A proline in a surface loop lay at the centre of the binding site on the target, a HIT family protein from Euryarchaeota. Two helices of a 69-residue minibinder met around its ring. All structures and binding outcomes described here were computed, and none was measured experimentally.

Target sequence: MSCIFCRIVDGDLPSRTVYESSEALAFLDANPLTKGHTLVVPKDHYETVGDLPPEAAGAVFEAVSAVTPRVEAAVDADATTVAVNNGEAAGQEVPHTHVHVVPRFEGDGNGPIHRLFSARPSLSDAELDDIAAAIRDVEV

Starting binder sequence: SIRDDYIAYLGMVAIDESLSRQAIRRYVDKEGVDEALELLDELGPEHFRSPEEFEEARAELLEVIEARR

The predicted pose of the binder on its target:
Amino acid sequence: MSCIFCRIVDGDLPSRTVYESSEALAFLDANPLTKGHTLVVPKDHYETVGDLPPEAAGAVFEAVSAVTPRVEAAVDADATTVAVNNGEAAGQEVPHTHVHVVPRFEGDGNGPIHRLFSARPSLSDAELDDIAAAIRDVEV
Amino acid sequence: SIRDDYIAYLGMVAIDESLSRQAIRRYVDKEGVDEALELLDELGPEHFRSPEEFEEARAELLEVIEARR
Repeated sequence: MSCIFCRIVDGDLPSRTVYESSEALAFLDANPLTKGHTLVVPKDHYETVGDLPPEAAGAVFEAVSAVTPRVEAAVDADATTVAVNNGEAAGQEVPHTHVHVVPRFEGDGNGPIHRLFSARPSLSDAELDDIAAAIRDVEV
Repeated sequence: SIRDDYIAYLGMVAIDESLSRQAIRRYVDKEGVDEALELLDELGPEHFRSPEEFEEARAELLEVIEARR
């Protein structure tokens, strides 16, 4: 019902838009982690990545693909980190799916996704096979 | 609500004066000066990263609202 990203998409709230298609919008993050930090959102309201119908998921990632080289070129970034905080437990603060495109610079002192986690599970081959099977078998 | 969305947005973009000014101008255009002043009274330090950010934002937003009186 209440969503600031929907209002940005509708034009009720302003943004620094950098890309638009019929189903996706990209605009600068107002509190950037690095220069050029950009958000990509579906125009329709879907709270999490799993809520996206295939067409919207396609449109969002098509926008991500188009935006990353432009962002990199515009700010002279060496790379980008592309990430989604998907769900409240992962730190999602606005309940509207948004992909972060975060420019990276050699020597910036920031880490890859592996640095977000402090411990790794110890899993046997059988446990891995069971997990893979369980994932394939979920009905939802 | 539209008011709750504007409050959340103003806290989110506080360091970007251009976006903040644009947002409050749109709110004045939609709801009027009196309603914008009421929104401003509802803004509190809890919507911002620091009391300093809140005080600066409130002063800037008040200036914009008063200019359209």

That proline, target P14, was surrounded by Y9 from the binder's first helix and L19, Q22, A23 and R26 from its second. On either side, binder D5 and D16 formed salt bridges with target R7 and R16, respectively. Each candidate was made from the best design so far, termed the template.

## Candidate 1: S18E/R25E

Both replacements lay in the second helix, where S18 grazed target R16 and R25 had no persistent contact. Predicted binding was stronger, and the candidate became the template. Neither glutamate made a new contact, and binder R49 loosened against target N31. The added negative charge may have suited a site flanked by arginines, but the contacts did not explain the gain.

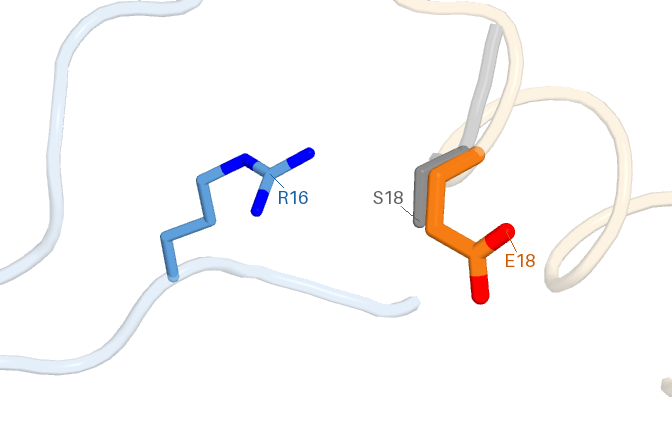
S18E beside target R16, with the old side chain in gray, the new one in orange and the target in blue. Throughout, dashed lines are the polar contacts of just the one model drawn; a bond that most other predictions lack is treated as absent in the text.

## Candidate 2: L19H/K30Y

In the second helix, L19 rested against target P14 and S15, while K30 formed a salt bridge with target D12. Computed binding went down sharply. The binder could not be placed reliably, perhaps because a polar ring was a poor substitute for leucine, although removing the lysine's charge could also have contributed.

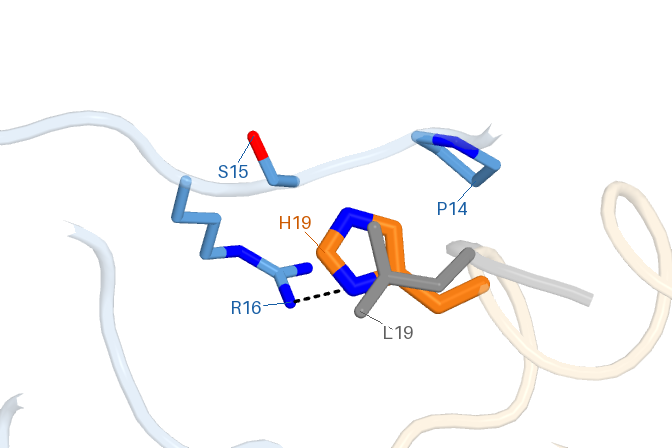
L19H with target P14, S15 and R16.

## Candidate 3: I2Y/L19W

Aromatic residues replaced I2, which lay against target R7 from the first helix, and L19, beside target P14 and S15. The pair was predicted to destabilize the complex severely. No dependable binding geometry emerged. Tryptophan may have been too bulky for the space beside the target loop, but its effect could not be separated from the tyrosine's.

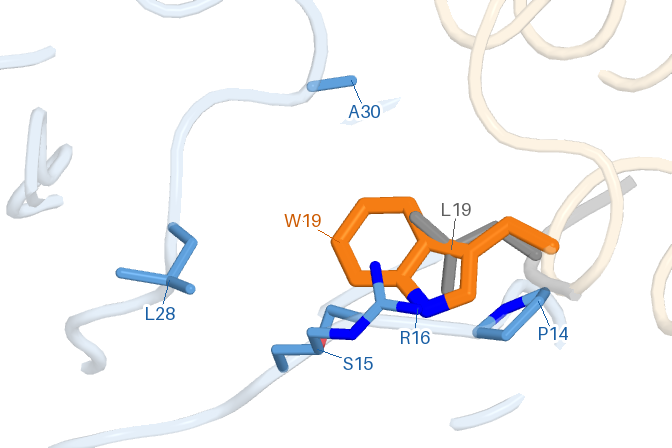
L19W with target P14, S15, R16, L28 and A30.

## Candidate 4: S1I/Y9F

The binder's terminal S1 only brushed target S2 and R7. Y9 lay against target I8, L13 and P14 and hydrogen-bonded to the P14 backbone. This candidate was predicted to bind far more weakly. F9 retained the packing but lacked the hydrogen bond, and I1 made no lasting contact. Since S1 had been peripheral, the likelier cause was loss of the tyrosine hydroxyl, which could fix the ring's position against the loop.

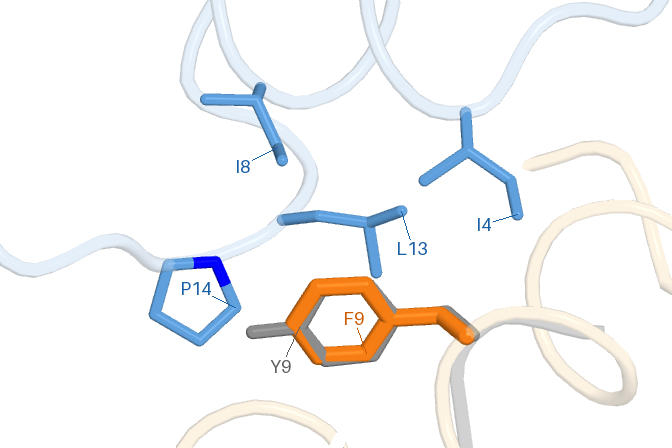
Y9F among target I4, I8, L13 and P14.

## Candidate 5: D16N/Q22H

D16, in the loop between the first two helices, formed a salt bridge with target R16, and Q22 touched target P14. The candidate underperformed the template by a wide margin in silico. N16 still hydrogen-bonded to R16 and H22 still met P14, while binder E18 gained a salt bridge and L19 a packing contact with R16. These additions apparently could not make up for neutralizing position 16, introducing histidine at 22, or both.

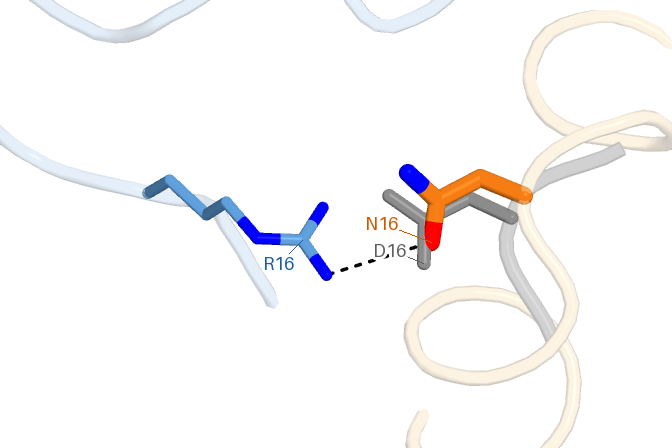
D16N beside target R16.

## Candidate 6: Q22T/A23R

Q22 and A23, neighbours in the second helix, both contacted target P14. Predicted binding was much weaker, and the modelled arrangement was too uncertain to assign contacts. A long, charged arginine probably could not fit where alanine had approached the proline, and the branched threonine may also have weakened the helix.

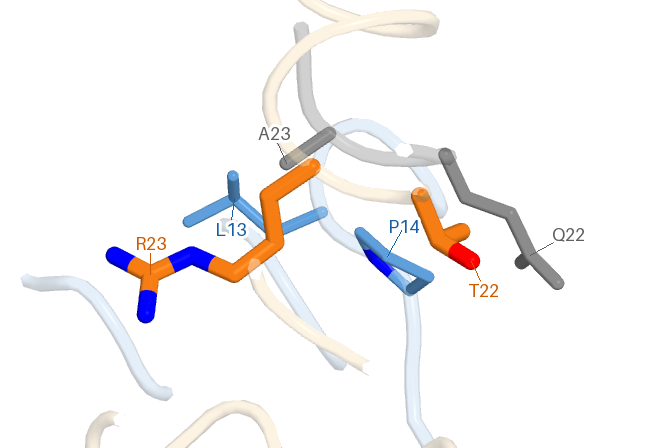
Q22T/A23R near target L13 and P14, with the candidate superimposed on the template's pose.

## Candidate 7: V13T/L19P

V13 in the first helix touched target A30, and L19 covered target P14 and S15. Computed binding fell steeply, leaving no credible docked structure. Proline lacks the backbone amide hydrogen used in helical bonding and may have distorted the second helix, while threonine put a hydroxyl at a nonpolar contact.

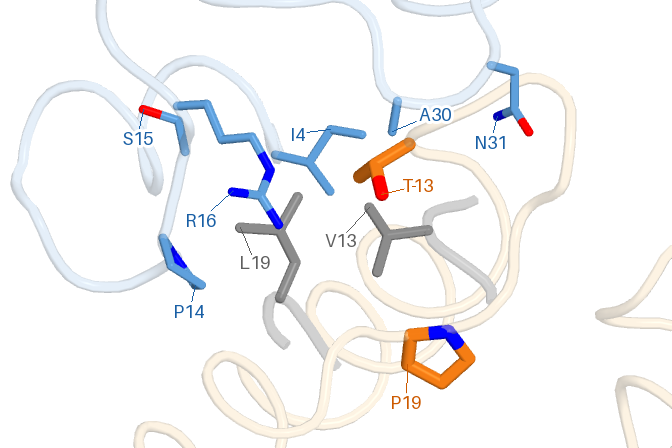
V13T/L19P overlaid on the template's pose, near target P14, S15 and A30.

## Candidate 8: D5E/Y9F/L19G/R26N

D5 in the first helix hydrogen-bonded to target S2 and the C3 backbone and paired with R7. Binder Y9, L19 and R26 all touched target P14, with Y9 bonding to its backbone and R26 to that of target G11. Together, the replacements were predicted to destabilize the complex greatly. The binder's position was unresolved. Two side chains around the proline had been cut back and the tyrosine hydroxyl removed, so the loss plausibly had several sources.

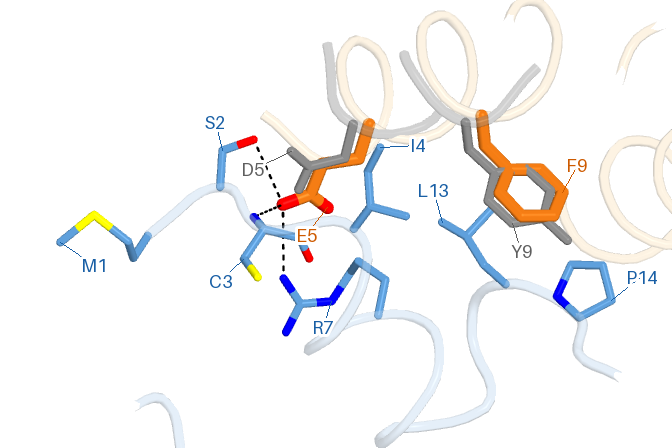
D5E/Y9F with target residues including S2, C3, R7, L13 and P14.

## Candidate 9: D5S/V13Q/Q22L/R49L

D5 engaged target S2, C3 and R7, V13 met target A30, Q22 met target P14, and R49, in a later loop, skimmed target N31. In silico, the candidate fell far short of the template. No trustworthy interface was obtained. Loss of the aspartate's salt bridge and a longer, polar residue at position 13 were plausible causes, though neither was isolated.

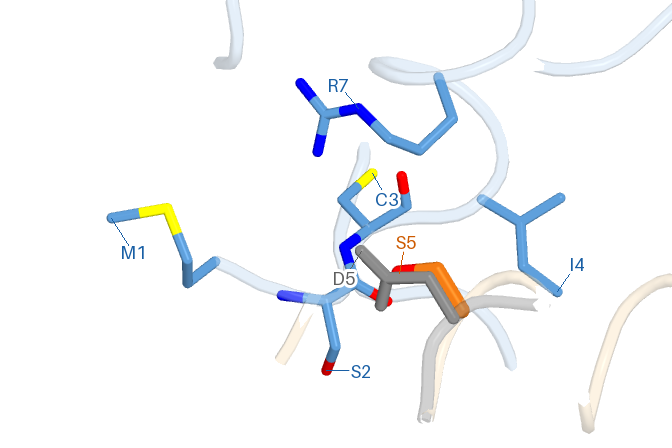
D5S with target M1, S2, C3, I4 and R7.

## Candidate 10: M12T/D16E

M12 in the first helix lay against target I4 and bonded through its backbone to target N31, while D16 paired with target R16. Binding was predicted to be far weaker, and the partners had no well-defined arrangement. Threonine may have been too short to reach I4, and glutamate, despite conserving the charge, may have held it in the wrong place.

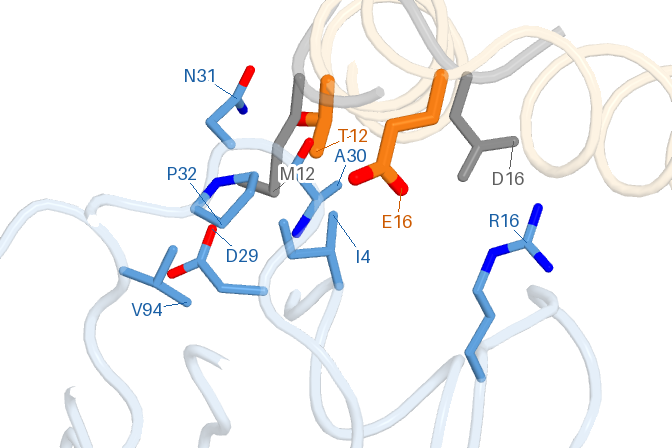
M12T/D16E placed on the template's pose, with target residues including I4, R16 and N31.

## Candidate 11: V13S/L19M

These replacements altered the contacts of V13 with target A30 and of L19 with target P14 and S15. Computed binding went down. S13 scarcely reached A30, whereas M19 kept the leucine's contacts and extended to target R16. Binder D5 and M12 also gained contacts with target I4 and V94, respectively. The thinner packing at A30, or methionine's greater flexibility, may have outweighed these additions.

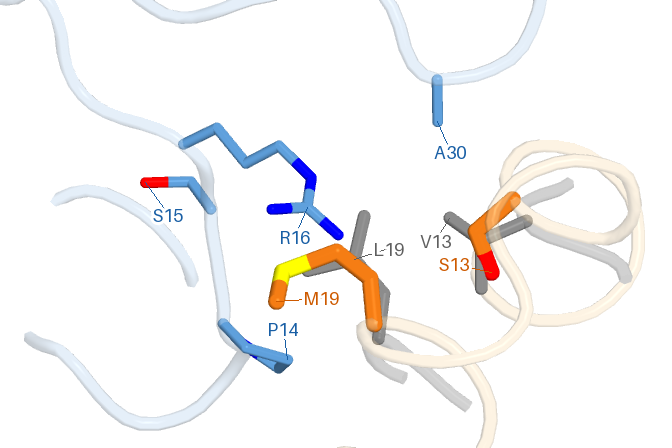
V13S/L19M with target P14, S15, R16 and A30.

## Candidate 12: I2V/E18D/R26Q/R49E

I2 touched target R7, while E18 and R49 made glancing contacts with target R16 and N31, respectively. R26 lay along target P14 and bonded to the G11 backbone. The candidate was predicted to bind more weakly. V2 still met R7, D18 gained a salt bridge with R16, and E49 had no stable contact. Binder M12 and L19 added packing against target F5 and R16. Q26 bonded to the target D12 backbone but left both G11 and P14, which may have cost more than the new contacts supplied.

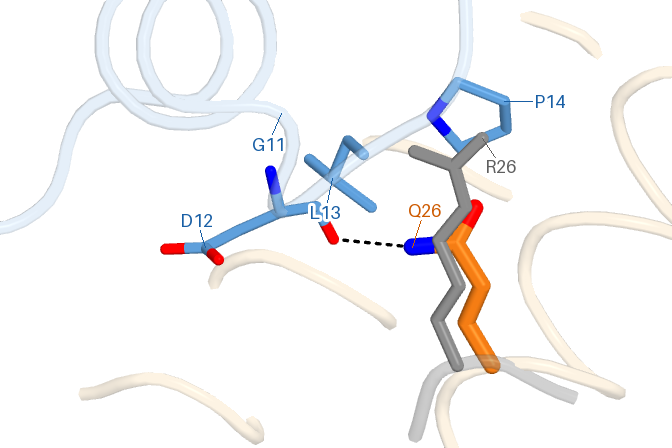
R26Q beside target G11, D12, L13 and P14.

## Candidate 13: I15P/E17P/S20A/Q22L

I15, in the binder's first connecting loop, lightly touched target A30 and N31. In the second helix, E17 and S20 had no regular partner, and Q22 met target P14. The combination was predicted to stabilize the complex and was carried forward as the template. P15 settled against N31, L22 kept the contact with P14, and binder M12 reached target F5, while P17 and A20 stayed off the interface. The prolines may have stiffened the loop and helix start around D16, with alanine favouring the helix and leucine offering P14 a less polar surface. No single replacement could be credited.

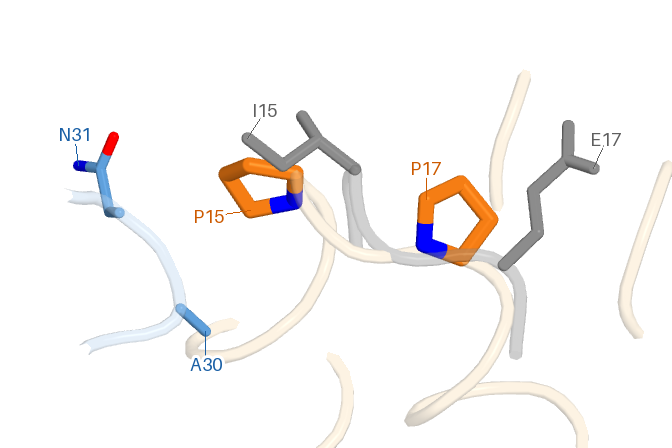
I15P/E17P with target A30 and N31.

## Candidate 14: I2P/P15G/R26A/V64L

I2 contacted target R7, P15 target N31, and R26 target G11 and P14, whereas V64 in the fourth helix lay outside the interface. Predicted binding weakened greatly. P2 and G15 kept only marginal contacts, and A26 and L64 had no persistent ones, although the binder's M12 backbone bonded to N31. Losing the arginine's hold on the target loop and loosening the binder's own loop were both likely contributors.

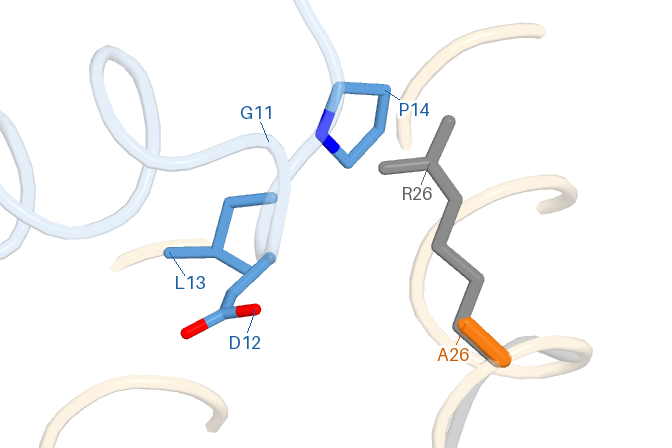
R26A with target G11, D12, L13 and P14.

## Candidate 15: I2L/Y6F

In the first helix, I2 met target R7, while Y6 lay against target L13 and hydrogen-bonded to the D12 backbone. Computed binding was essentially unchanged, and the template was retained. L2 and F6 preserved the packing, but the hydrogen bond disappeared. This hydroxyl therefore seemed dispensable, in apparent contrast to that of Y9.

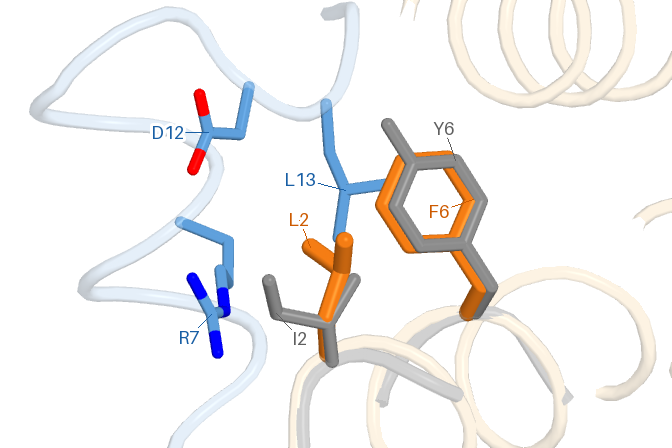
I2L/Y6F with target R7, D12 and L13.

## Candidate 16: Y6W/P15G

Y6 contacted target L13 and the D12 backbone, and P15 rested on target N31. The candidate underperformed in silico. W6 kept L13 without the hydrogen bond, G15 only grazed target A30 and N31, and binder I2 lost target R7. Binder D5 gained packing against target C3 and I4, and the M12 backbone bonded to N31. Because the hydrogen bond at position 6 had seemed expendable, tryptophan's bulk or glycine's flexibility was the more probable cause.

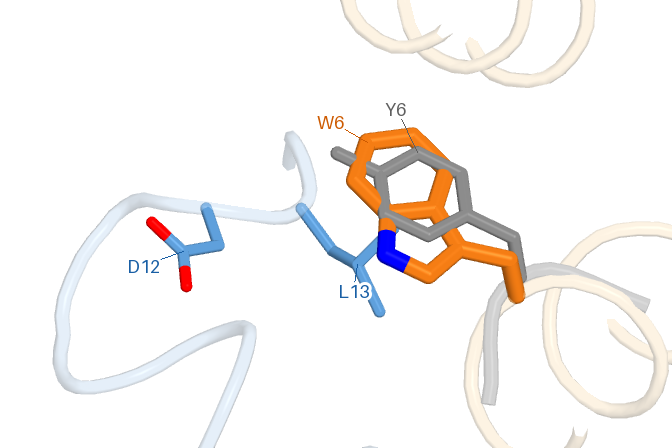
Y6W beside target D12 and L13.

## The final design and the preferences of the site

Candidate 13 was the best design overall. It carried I15P/E17P/S18E/S20A/Q22L/R25E and was predicted to bind far more tightly than the starting binder, with a confidently modelled interface.

Final binder sequence: SIRDDYIAYLGMVAPDPELARLAIERYVDKEGVDEALELLDELGPEHFRSPEEFEEARAELLEVIEARR

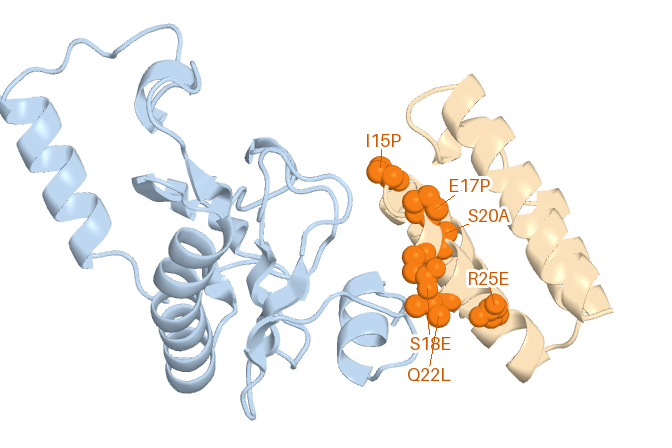
The final complex, with the target in pale blue, the binder in pale orange and side chains that differ from the start as orange spheres.

Since replacements were always combined, preferences at individual positions remained inferences. The predictions favoured close packing around target P14: a tyrosine at binder position 9 that also bonded to the backbone, leucines at 19 and 22, a small alanine at 23, and an arginine at 26 long enough to reach target G11. They favoured aspartates at 5 and 16 facing target R7 and R16, methionine at 12 against target I4 and F5, and valine at 13 against target A30. Prolines at 15 and 17 and glutamates at 18 and 25 accompanied stronger predicted binding, while positions 2 and 6 tolerated leucine and phenylalanine.

The predictions disfavoured candidates that removed the Y9 hydroxyl, altered either aspartate, shortened R26, enlarged A23, made position 13 polar, put glycine at 15, or placed an aromatic residue, glycine or proline at 19. Extra contacts elsewhere did not restore computed binding when these features were disturbed.